The binder covers a patch of helices and an adjoining loop on GTPase activating protein homolog 4 (mgp4) from Dictyostelium discoideum, a surface with both charged and nonpolar side chains. All structures and binding outcomes here come from computation, with nothing measured in the laboratory.

Target sequence: IPIEEIMFKQKSKFPNLDIPYILVLLVNLIKKLDNGMGMKTEGIFRIPGHTSEVNALKKLINEQGEYQFPPDLYSIHPIASLLKLWLREMPQPLIPNYVYDKSLECQSIEEFIVFFKFLPASNQKIITYLAGFLNELVQPDNVVTSKMNLDNVAMVFAPSFLRCDSQDMILANVDREKTLVKLIIEGYLKLS

Starting binder, a 122-residue nanobody: EVQLVESGGGLVQPGGSLRLSCAASGFTFDDWAMGWFRQAPGQEREFVAYITWDSGETSYSDSAKGRFTISRDNAKNTVYLQMNSLKPEDTGVYFCAAARDWYNRGDMYDYWGQGTQVTVSS

Numbering is sequential along each chain and follows no antibody scheme. Each variant is compared with the working design, the best one so far, which changes only when a variant beats it.

The starting design has no reliable bound pose, so the contacts of its CDR3 residue Asn104 are unknown. Is Asn104 to Val a good idea or a bad idea for binding?

Result: A bad idea; predicted binding drops. Valine replaces a polar amide with branched hydrocarbon, but the pose remains uncertain and no contact explains the loss.

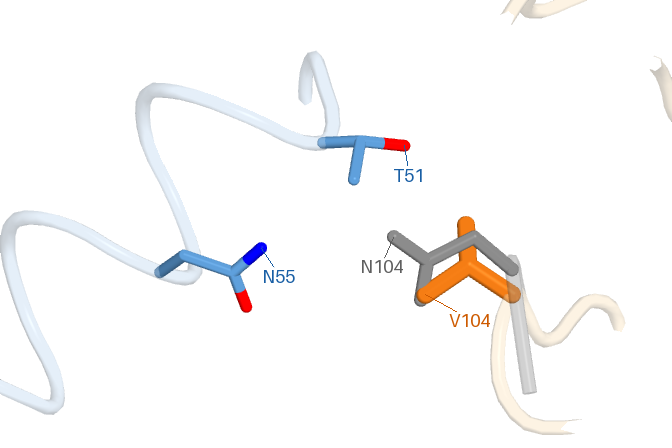
Binder Asn104 to Val, with the old side chain gray, the new one orange, and target Thr51 and Asn55 blue. In every panel, a dashed line is a polar contact in that particular model; some don't hold up in repeat predictions, and the text doesn't count them.

How is binding affected by Trp102 to Asn, at another CDR3 position whose contacts are unknown?

Result: It isn't, really, according to the prediction. This variant also lacks a dependable pose, so it says little about what the ring could offer a well-seated binder.

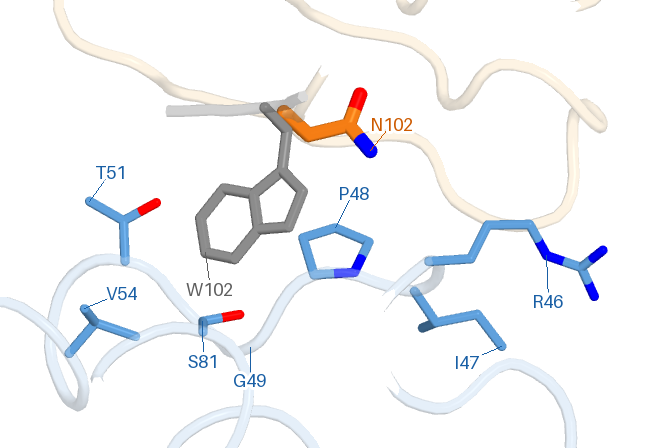
Binder Trp102 to Asn, with target Arg46, Ile47, Pro48, Gly49, Thr51, Val54 and Ser81.

Is binding to the target preserved when binder Asn104, still without known partners, changes to Thr?

Result: Preserved and greatly improved in the prediction, so Thr104 enters the working design. The binder now takes a definite pose, although the threonine has no consistent target partner. Since the similarly shaped valine does poorly, the hydroxyl may matter, perhaps by helping to organize CDR3.

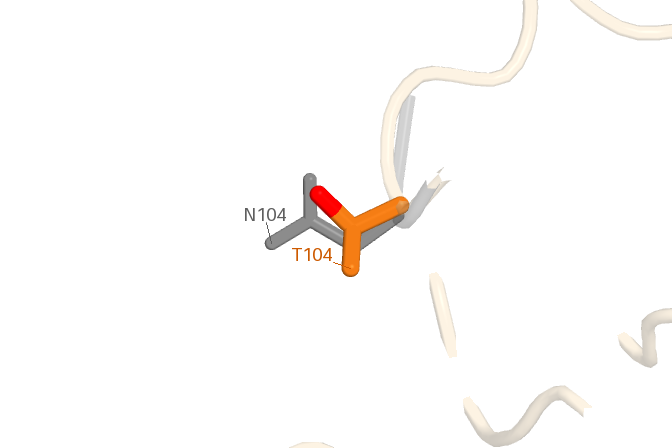
Binder Asn104 to Thr, with the earlier binder superimposed on the variant's pose and no target residue near enough to show.

Binder Met108, in CDR3, rests against target Arg88 and Glu89. Would swapping Met108 to Glu be an upgrade for binding?

Result: No, a large predicted downgrade, and the pose becomes uncertain. Methionine probably covers the hydrocarbon stems of those side chains, whereas a carboxylate is costly to bury and may be repelled by Glu89.

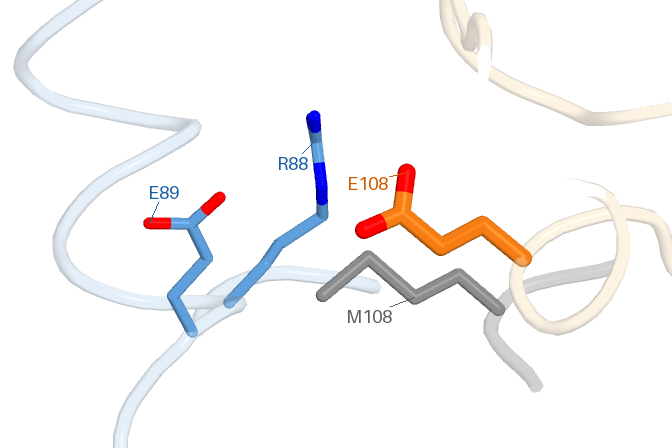
Binder Met108 to Glu, with target Arg88 and Glu89.

Binder Thr104 makes no lasting contact with the target. What effect does Thr104 to Lys have on affinity?

Result: Predicted affinity decreases sharply, and the binder cannot be placed reliably. Contacts do not explain this, though a long, charged side chain may not fit where compact threonine does.

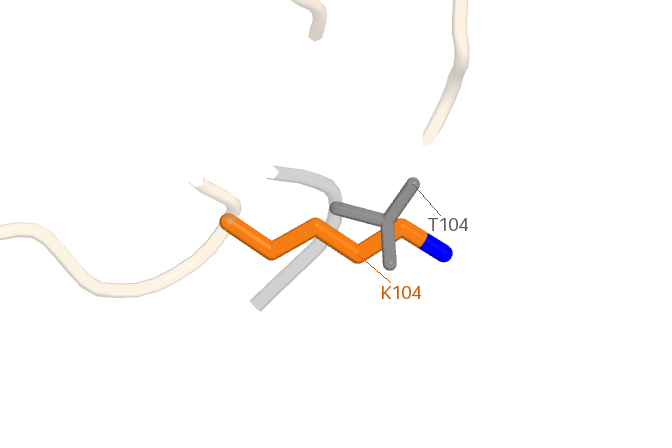
Binder Thr104 to Lys, with no target residue close enough to draw.

In CDR3, binder Arg100 lies against target Pro159 and Val174 and forms a salt bridge with Glu177. Does the Arg100 to Gln variant outperform the working design?

Result: No; it is predicted to underperform by a wide margin, with no settled pose. Glutamine is polar but neutral, so losing the salt bridge is a likely cause.

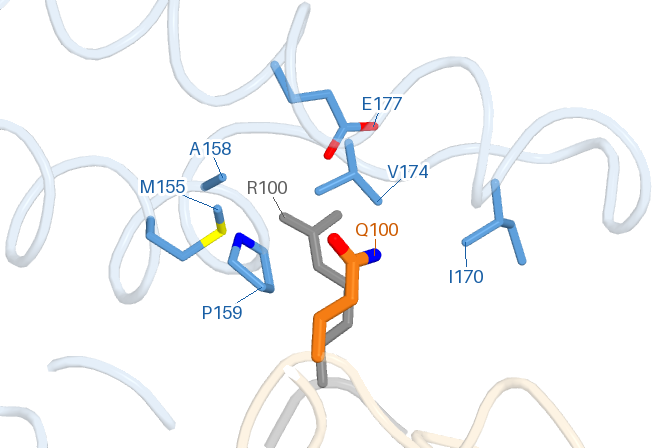
Binder Arg100 to Gln, with target Met155, Ala158, Pro159, Ile170, Val174 and Glu177.

The neighbouring binder residue, Asp101, forms a salt bridge with target Lys84. Asp101 to Leu: good idea or bad idea?

Result: Bad idea; computed binding drops steeply and no clear pose emerges. Leucine branches much as aspartate does but has no charge, which presumably leaves Lys84 without its partner.

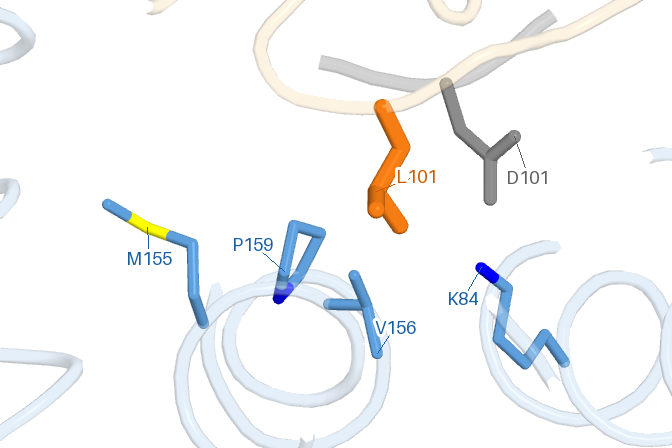
Binder Asp101 to Leu, with target Lys84, Met155, Val156 and Pro159.

Binder Met108 lies along target Arg88 and Glu89. How is binding affected by Met108 to Phe?

Result: Positively, in the prediction, and Phe108 is carried forward. It touches the same target residues, but its broad, rigid ring may cover their stems better than flexible methionine. Together with the glutamate result, this suggests that the spot suits a nonpolar side chain despite its charged surroundings.

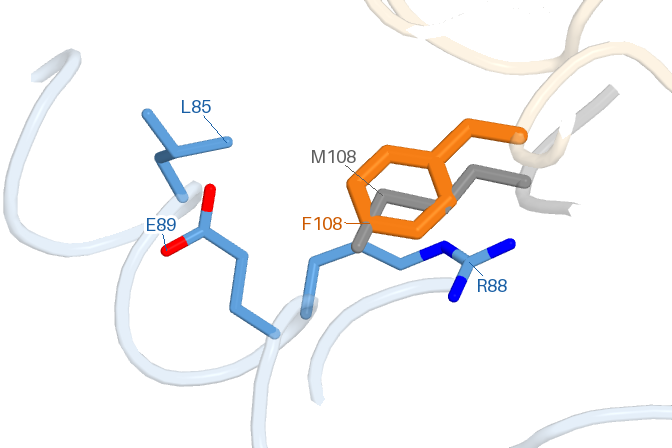
Binder Met108 to Phe, with target Leu85, Arg88 and Glu89.

Binder Arg100 now touches target Val174 and pairs with Glu177, while binder Trp102 sits against target Phe45, Arg46, Ile47, Pro48 and Lys84. Is binding preserved in a variant combining Arg100 to Leu with Trp102 to Arg?

Result: No, predicted binding is greatly reduced, and the pose is unreliable. Leucine cannot form the salt bridge, and the new arginine may be repelled by target Arg46 and Lys84. Because the substitutions come together, their shares of the loss are unknown.

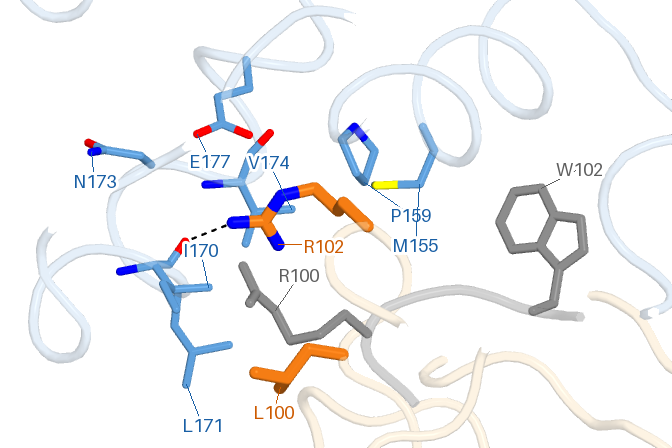
Binder Arg100 to Leu and Trp102 to Arg, with the earlier binder superimposed on the variant's pose, beside target Met155, Pro159, Ile170, Leu171, Asn173, Val174 and Glu177.

Suppose the only substitution is Arg100 to Ala, at the binder position that meets target Val174 and Glu177. Would that be an upgrade?

Result: No, a predicted downgrade. Alanine only grazes target Pro159. Binder Trp102 also shifts, giving up its packing against target Phe45, Arg46 and Ile47 while gaining contact with Ser81 and a hydrogen bond to the Arg46 backbone. The missing salt bridge again seems responsible, though the contacts do not explain why alanine costs less than glutamine does in an earlier working design.

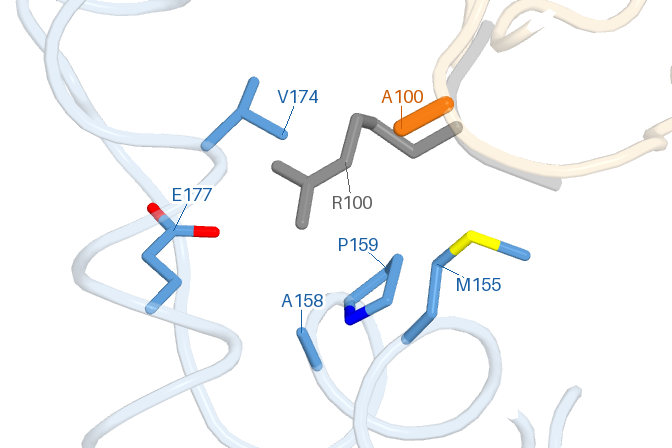
Binder Arg100 to Ala, with target Met155, Ala158, Pro159, Val174 and Glu177.

Binder Ser59, in CDR2, hydrogen bonds to target Thr51, and binder Trp102 covers target Phe45 through Pro48 as well as Lys84. What is the joint effect of Ser59 to Asp and Trp102 to Tyr on affinity?

Result: Predicted affinity increases greatly, and both substitutions join the working design. Asp59 keeps a hydrogen bond to Thr51, adds one to its backbone and presses against it. Tyr102 sits against target Pro48 and Ser81 and hydrogen bonds to Ser81 and Lys84. The added polar contacts plausibly account for the gain, but neither substitution can be credited alone.

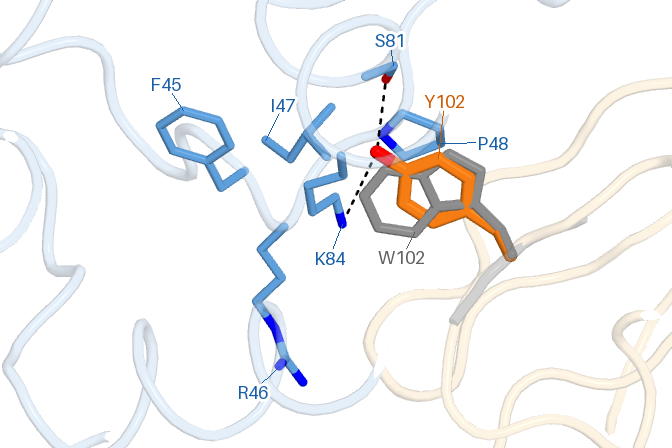
Binder Trp102 to Tyr, with target Phe45, Arg46, Ile47, Pro48, Ser81 and Lys84.

In CDR1, binder Trp32 leans on target Leu171. Is it correct to say that the Trp32 to Asp variant outperforms the working design?

Result: No; its computed binding is far weaker, and its placement is unclear. A short, charged side chain is probably a poor replacement for a large ring against this hydrophobic stretch of helix.

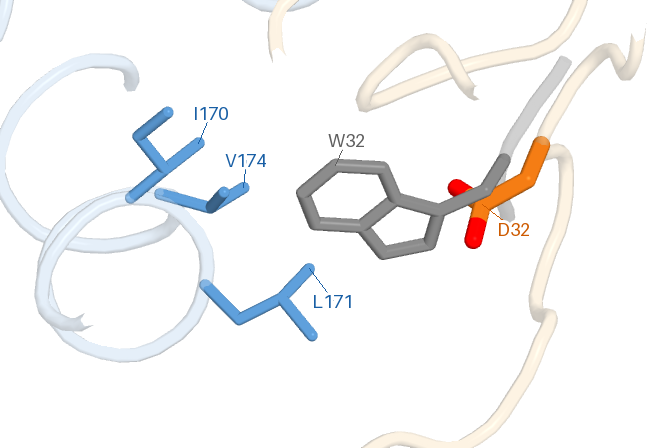
Binder Trp32 to Asp, with target Ile170, Leu171 and Val174.

Binder Tyr102 contacts target Pro48 and hydrogen bonds to Ser81 and Lys84. Is Tyr102 to Ser a good idea or a bad one?

Result: A bad one; modelled binding falls a long way. Serine still reaches Pro48 and Lys84 and bonds to the target Arg46 backbone, but loses Ser81. Elsewhere, binder Tyr50 leaves target Pro48, binder Trp53 leaves target Val156, and binder Asp54 loses its salt bridge to Arg46. New contacts from binder Asp31, Trp32 and Arg100 do not compensate. The ring may help hold CDR2 against the target, a role that could go unseen when asparagine is tried in the poorly seated starting design.

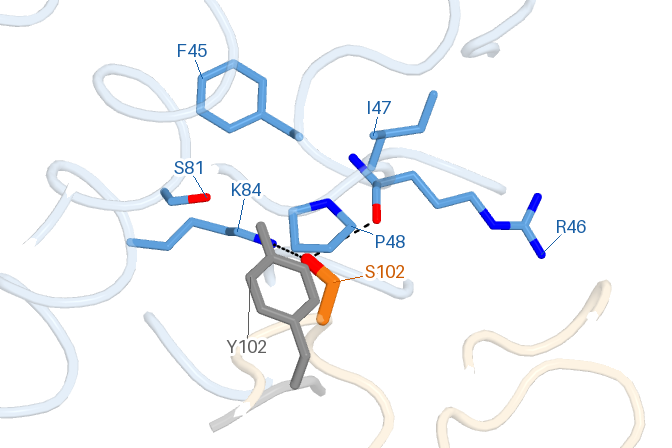
Binder Tyr102 to Ser, with target Phe45, Arg46, Ile47, Pro48, Ser81 and Lys84.

Binder Asp54, in CDR2, forms a salt bridge with target Arg46. How is binding affected by Asp54 to Tyr?

Result: Negatively in the prediction, but only slightly; Asp54 stays. The tyrosine lies against Arg46 and hydrogen bonds to target Asn152. Binder Trp53 trades target Arg46 for Met155, and binder Asp59 loses its packing against target Thr51. Meanwhile Arg46 gains a salt bridge from binder Glu57 and a hydrogen bond from binder Ser55, which may cushion the loss.

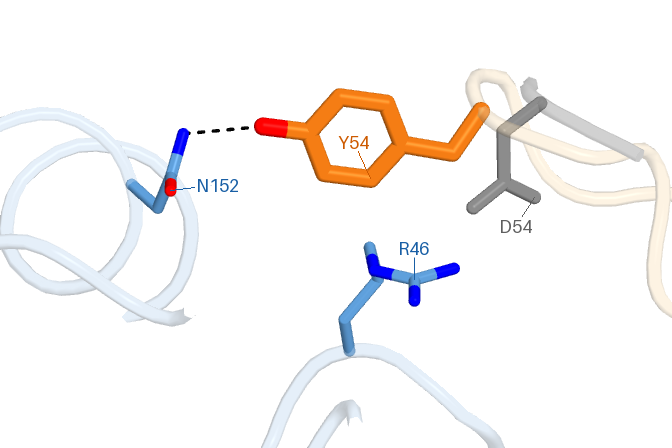
Binder Asp54 to Tyr, with target Arg46 and Asn152.

The highest-ranked design carries Ser59 to Asp, Trp102 to Tyr, Asn104 to Thr and Met108 to Phe. It is predicted to bind far better than the start, with a confidently modelled interface.

Final sequence: EVQLVESGGGLVQPGGSLRLSCAASGFTFDDWAMGWFRQAPGQEREFVAYITWDSGETDYSDSAKGRFTISRDNAKNTVYLQMNSLKPEDTGVYFCAAARDYYTRGDFYDYWGQGTQVTVSS

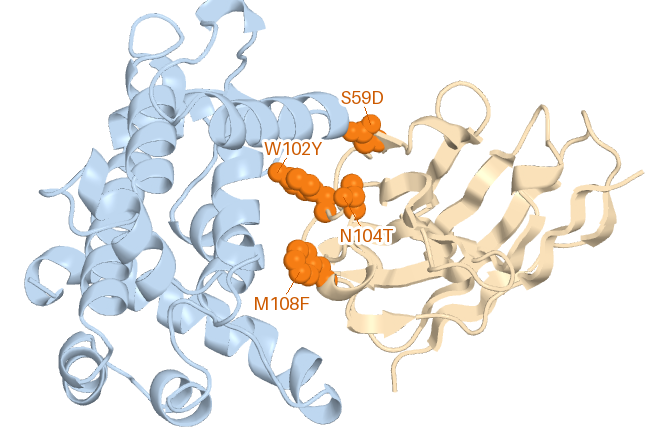
The whole final complex, with the target pale blue, the binder pale orange, and side chains that differ from the start as orange spheres.

Against this target, the predictions favor a CDR3 that matches the surface charges, with binder Arg100 opposite target Glu177 and binder Asp101 opposite target Lys84. They also favor aromatic side chains: Trp32 against target Leu171, Phe108 across target Arg88 and Glu89, and Tyr102 among target Pro48, Ser81 and Lys84. Tyrosine's advantage over tryptophan is seen only alongside binder Asp59, which hydrogen bonds to target Thr51. At binder position 104, which also touches Thr51 in the final complex, small, hydroxyl-bearing threonine is the best residue tried. Position 54 seems more forgiving, with a slight preference for aspartate over tyrosine opposite target Arg46.

The predictions disfavor removing the binder's charge at 100 or 101, placing acidic side chains at 32 or 108, shrinking Tyr102 to serine, and using valine or lysine at 104.